Interviewer: The target is 4-diphosphocytidyl-2C-methyl-D-erythritol synthase from Marinoscillum, possibly one domain of it: MTNSKLDKPIVGGLLLAAGASSRLGQSKQLVEFDHQPLLRRTLQTLFHSHLNHTMTVLGARAQEHLAVIAHMATDTCINEAWEKGMGHSLKFGMLRLLEAQPALDGVLIAVCDQPFLTTAHIDGLLDQFAHSRHSIVASEYKGIQGVPAIFPQAHFGELMSIGDEAGARKVIAAHADQVILRHLEKGEVDLDTPEDLKHLRRKD

The starting minibinder is: MKYPGFKKFLEEYFSQRYEKAKNGELSPEEINRAFKIFLILLEVGDKEQREILIEIFKKHFDPSVVEKILEEFEKRKR

Where do they meet?

Designer: The site spans the target's helical stretch from K84 to A100, the following loop, and Q153 to D164. The binder's first two helices make most of the contacts. All structures and outcomes here are computed, not measured.

Interviewer: The first variant swaps R to N at position 17 and I to G at position 37. What happens?

Designer: Predicted binding is reduced. R17 formed a salt bridge with the target's E99, and I37 rested against that residue. N17 makes no lasting contact, and G37 only grazes L95 and E99. Either loss could matter.

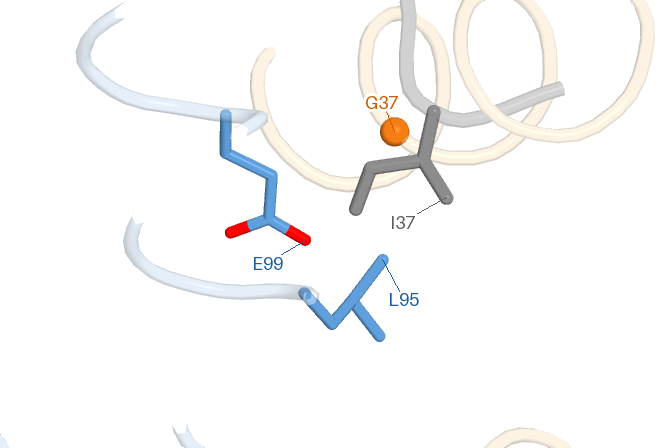
I to G at position 37, near target L95 and E99, with the old side chain gray, the new orange and target residues blue. Throughout, dashed lines are the polar contacts of just the one model drawn; the text follows the consensus of the predictions, so the two can differ.

Interviewer: What about G to Q at position 5 with V to N at position 44?

Designer: Predicted binding is greatly improved, making this the baseline. Glycine only brushed the target, whereas Q5 reaches its loop at I162 and G163. N44 gives up valine's contacts with target F156 and G157, but touches A154 and hydrogen-bonds to Q153. Polar amides seem to suit these edges, though the swaps share the credit.

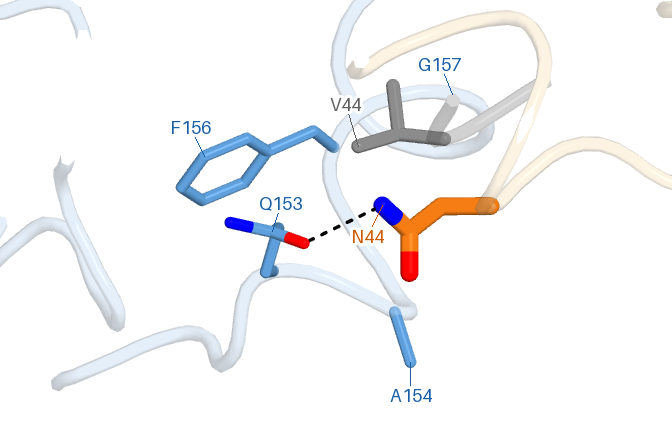
V to N at position 44, with target Q153, A154, F156 and G157.

Interviewer: And Q to H at position 5, plus I to K at position 37?

Designer: This underperforms badly in silico, with no reliable placement on the target. Q5 lay against the target's loop, and I37 against its L98 and E99. Lysine may put a charge where a nonpolar group fits, but histidine could also contribute.

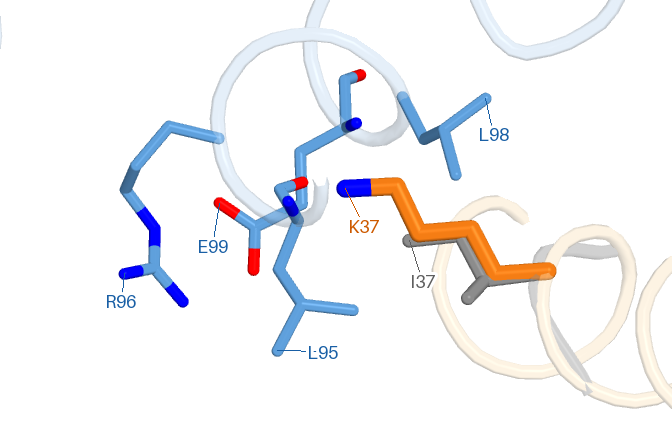
I to K at position 37, overlaid on the earlier pose beside target L95, R96, L98 and E99.

Interviewer: How about R to Y at position 17 and I to R at position 37?

Designer: It is far less likely to bind, by the model, and its position is uncertain. Tyrosine cannot keep R17's salt bridge to target E99, and arginine may be too long and polar for the space beside target L98.

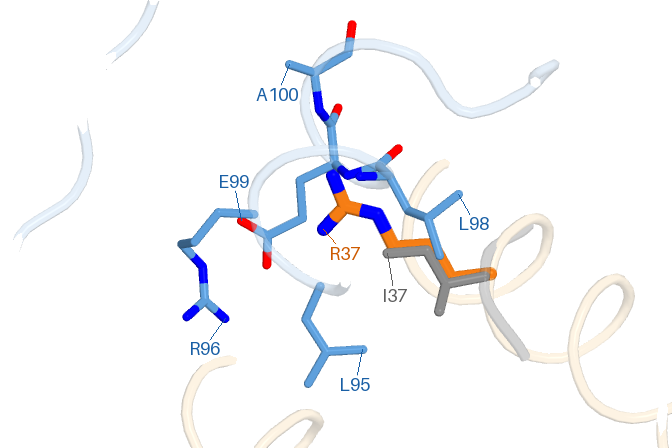
I to R at position 37, overlaid on the earlier pose beside target L95, R96, L98, E99 and A100.

Interviewer: Take Q to R at position 5 and F to V at position 9.

Designer: The pair is expected to hurt substantially. F9 covered the target's H88, K91, F92, L95 and M160, while V9 reaches only K91 and M160. R5 keeps target G163 but loses I162. Valine probably underfills this largely hydrophobic patch, though arginine may share the blame.

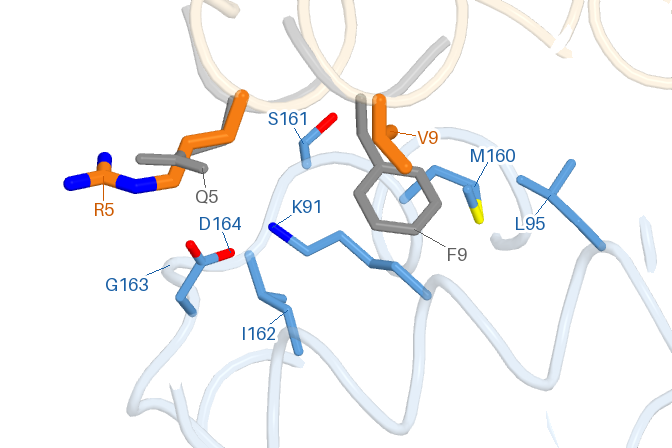
F to V at position 9 and Q to R at position 5, with target K91, L95 and M160 through D164.

Interviewer: What follows from L to S at position 10 and I to V at position 37?

Designer: Predicted binding is improved, and both swaps enter the baseline. S10 gives up leucine's contact with target L95, while the smaller V37 still meets L98 and E99. The binder's F6 gains a backbone hydrogen bond with target M160. The helices may settle differently, but the contacts give no clear explanation.

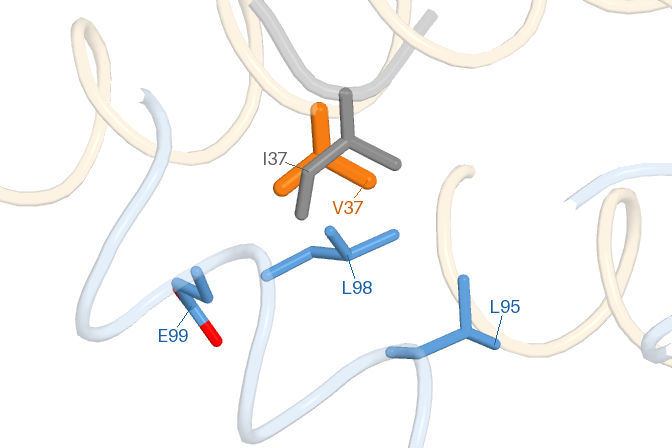
I to V at position 37, with target L95, L98 and E99.

Interviewer: Next is K to E at position 36 with N to P at position 44.

Designer: Predicted binding is sharply reduced, and no trustworthy complex emerges. K36 touched the target's P102, and N44 its Q153. Proline lacks a backbone hydrogen-bond donor and may distort the second helix, although the charge reversal is also a suspect.

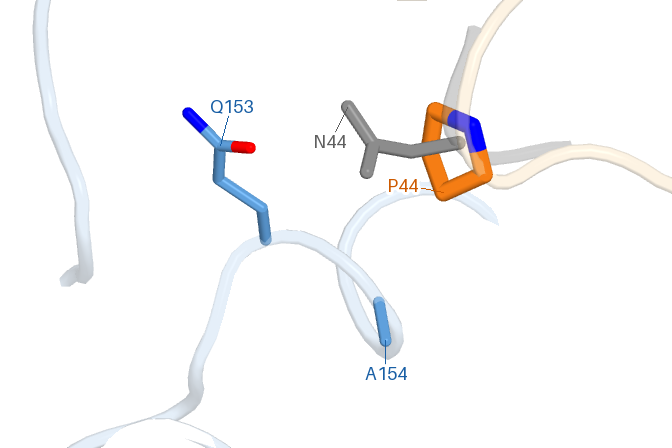
N to P at position 44, overlaid on the earlier pose near target Q153 and A154.

Interviewer: And Q to N at position 5 with Y to L at position 13?

Designer: This strongly underperforms in silico, without a dependable binding arrangement. In the baseline, Q5 hydrogen-bonds to target K91, while Y13 covers L95 and hydrogen-bonds to E99. Asparagine keeps the amide, but leucine discards a broad ring, plausibly the greater loss.

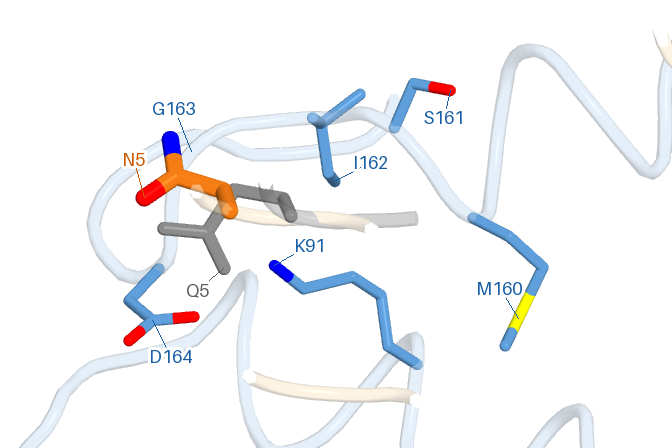
Q to N at position 5, with target K91 and M160 through D164.

Interviewer: What of F to I at position 9 and Y to F at position 13?

Designer: Together they are expected to help, and become the baseline. I9 retains the target's H88, K91 and F92 but lets go of M160. F13 loses the hydrogen bond to E99, yet lies across L95, R96 and E99, suggesting that the ring matters more than the hydroxyl. The binder's Q5 also moves its hydrogen bond from K91 to the backbone of D164.

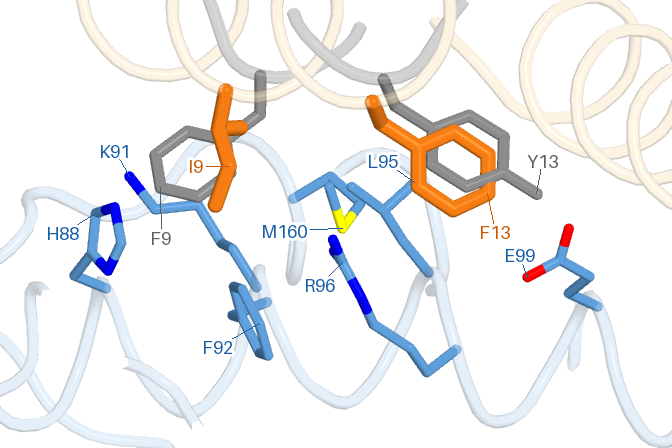
F to I at position 9 and Y to F at position 13, with target H88, K91, F92, L95, R96, E99 and M160.

Interviewer: Consider L to E at position 41 and N to Y at position 44.

Designer: By the model, binding is much less likely, with no convincing docking. L41 sat lightly against the target's L95, L98 and M160, nonpolar neighbors that probably disfavor a carboxylate. Tyrosine also replaces the amide bonded to target Q153, so the cause is not isolated.

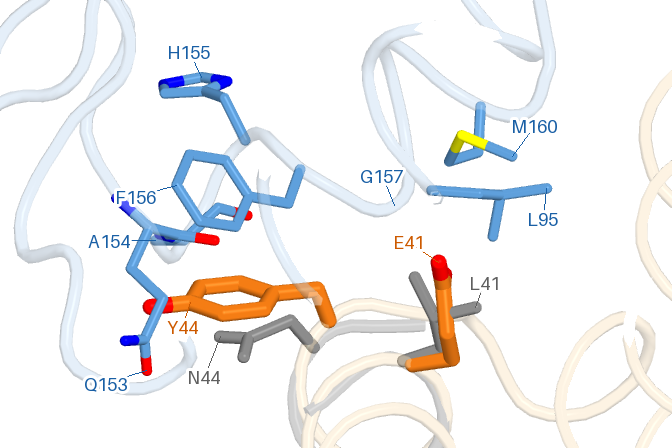
N to Y at position 44 and L to E at position 41, overlaid on the earlier pose near target L95, Q153 through G157, and M160.

Interviewer: How do L to I at position 53 and H to Y at position 60 fare?

Designer: Predicted binding is essentially unchanged, so the baseline stays. Both sit in the third helix and make no persistent contact with the target, before or after.

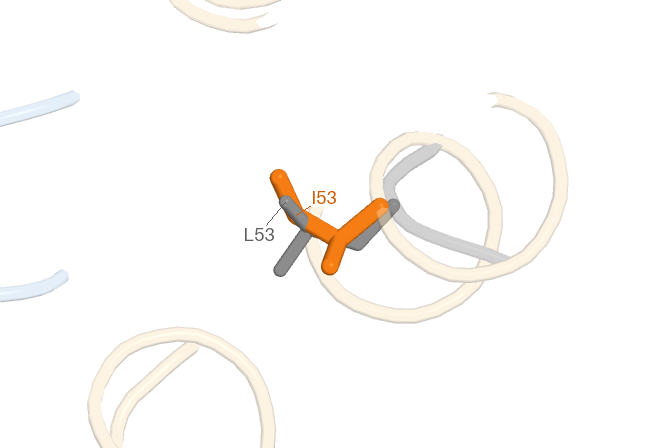
L to I at position 53, with no target residue close enough to draw.

Interviewer: And K to Q at position 36 with E to D at position 71?

Designer: They perform about like the baseline in silico. Q36 touches target P102 as lysine did, so the positive charge looks dispensable. Position 71, in the fourth helix, stays off the interface.

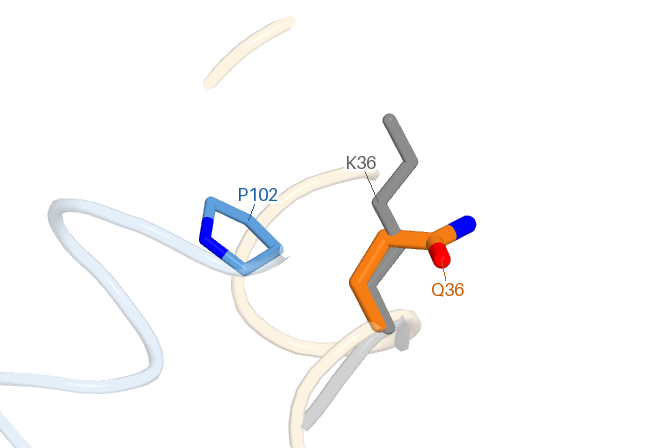
K to Q at position 36, beside target P102.

Interviewer: What about F to V at position 13 and R to L at position 33?

Designer: These are expected to hurt severely, and the binder's placement becomes uncertain. Valine is probably too small to span the target's L95, R96 and E99 as F13 did. Leucine's side chain cannot supply R33's hydrogen bonds to the backbone of target E99 and A100.

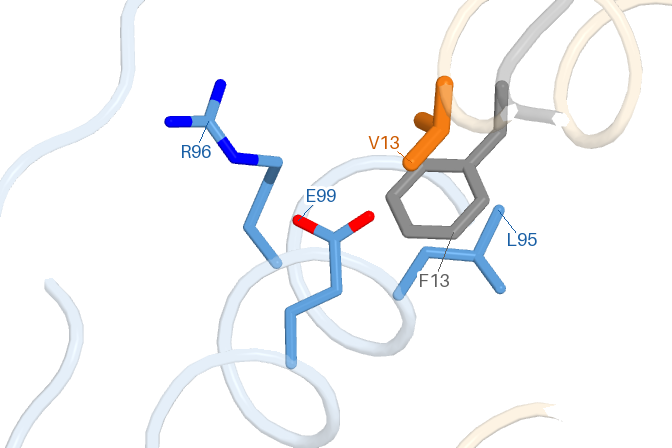
F to V at position 13, with target L95, R96 and E99.

Interviewer: Then K to R at position 58 and E to K at position 67?

Designer: Predicted binding stays about level. Neither position, in the third and fourth helices respectively, engages the target with either side chain, which may be why even a charge reversal is tolerated.

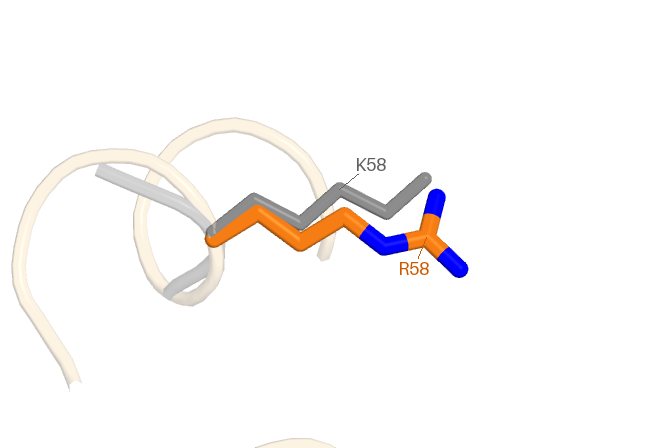
K to R at position 58, with no target residue near enough to show.

Interviewer: What does K to E at position 8 do alongside K to R at position 75?

Designer: The variant is about as likely to bind, by the model. E8 replaces a like-charge encounter with target K84 with a salt bridge, while position 75 stays clear. Water may screen such a peripheral pair, leaving little benefit.

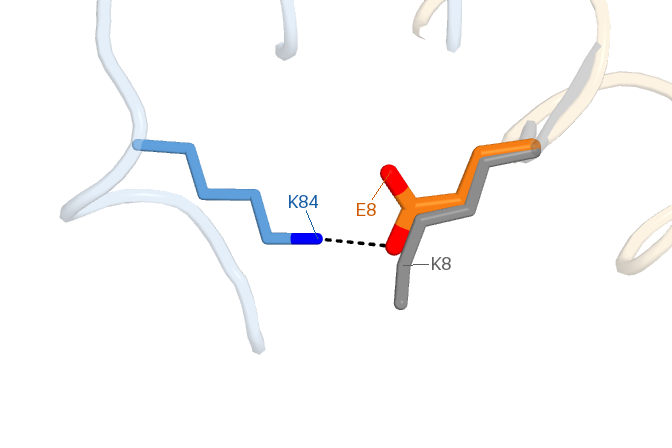
K to E at position 8, with target K84.

Interviewer: And K to N at position 8 with A to S at position 34?

Designer: Again, predicted binding is about unchanged. N8 removes the like charge near target K84. S34 hydrogen-bonds to target E99, which alanine only skimmed, but the binder's R17 fits less closely against E99, perhaps offsetting the gain.

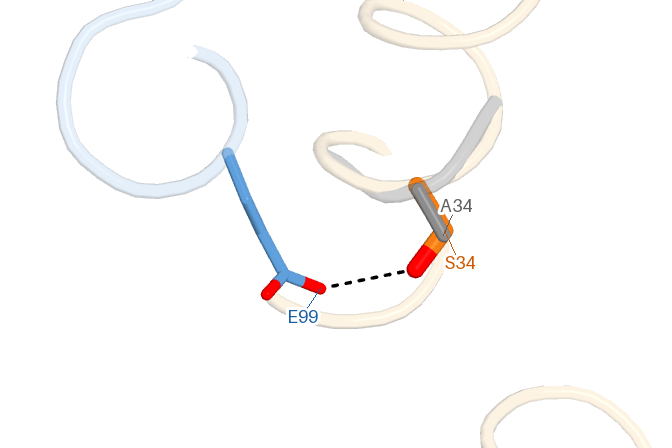
A to S at position 34, with target E99.

Interviewer: What happens with Q to N at position 5 and N to F at position 44?

Designer: The result roughly matches the baseline in silico. N5 keeps the hydrogen bond to target D164's backbone and adds one to its side chain. F44 still touches target Q153 but loses that hydrogen bond. The effects may cancel. Tolerance here points toward L13 and E41 as the likelier problems in the earlier variants pairing them with N5 and Y44.

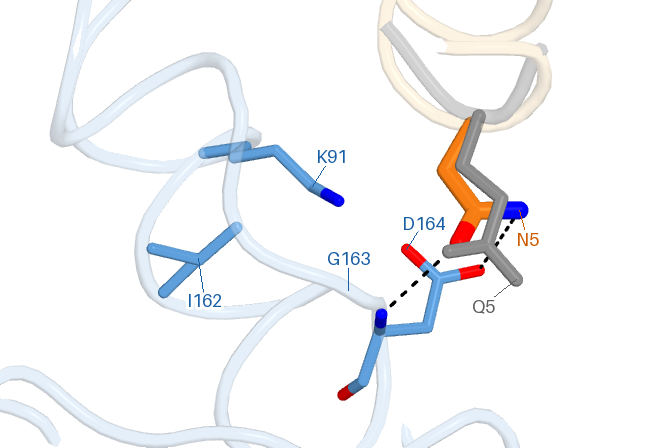
Q to N at position 5, with target K91, I162, G163 and D164.

Interviewer: Which design is best overall?

Designer: The one carrying Q5, I9, S10, F13, V37 and N44, whose predicted binding is far better than the start's: MKYPQFKKISEEFFSQRYEKAKNGELSPEEINRAFKVFLILLENGDKEQREILIEIFKKHFDPSVVEKILEEFEKRKR

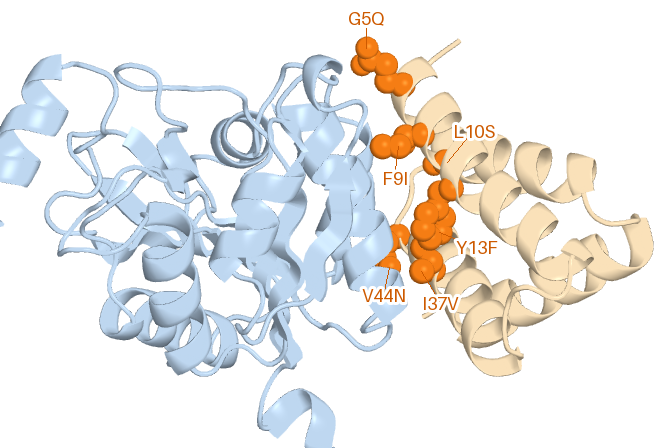
The final complex, with the target pale blue, the binder pale orange and the changed side chains as orange spheres.

Interviewer: So what does this target want from a binder?

Designer: The predictions favor a hydrophobic center with polar edges. On the binder, that means isoleucine or phenylalanine at 9 against target H88, K91 and F92, an aromatic ring at 13 over L95, and a compact branched residue at 37 beside L98 and E99. The binder's F6 and I40 add nonpolar contacts with M160 and L98, respectively.

Around that center, they favor an amide at 5 reaching the target's D164 loop, and arginines at 17 and 33 engaging E99. Position 44 suits asparagine next to Q153 but tolerates phenylalanine.

They argue against valine at 9, small nonaromatic residues at 13, glycine or long positive side chains at 37, an acid at 41 and proline at 44. Every swap came paired, so these remain inferences. Charge changes near target K84, and the swaps tried in the binder's third and fourth helices, make little predicted difference.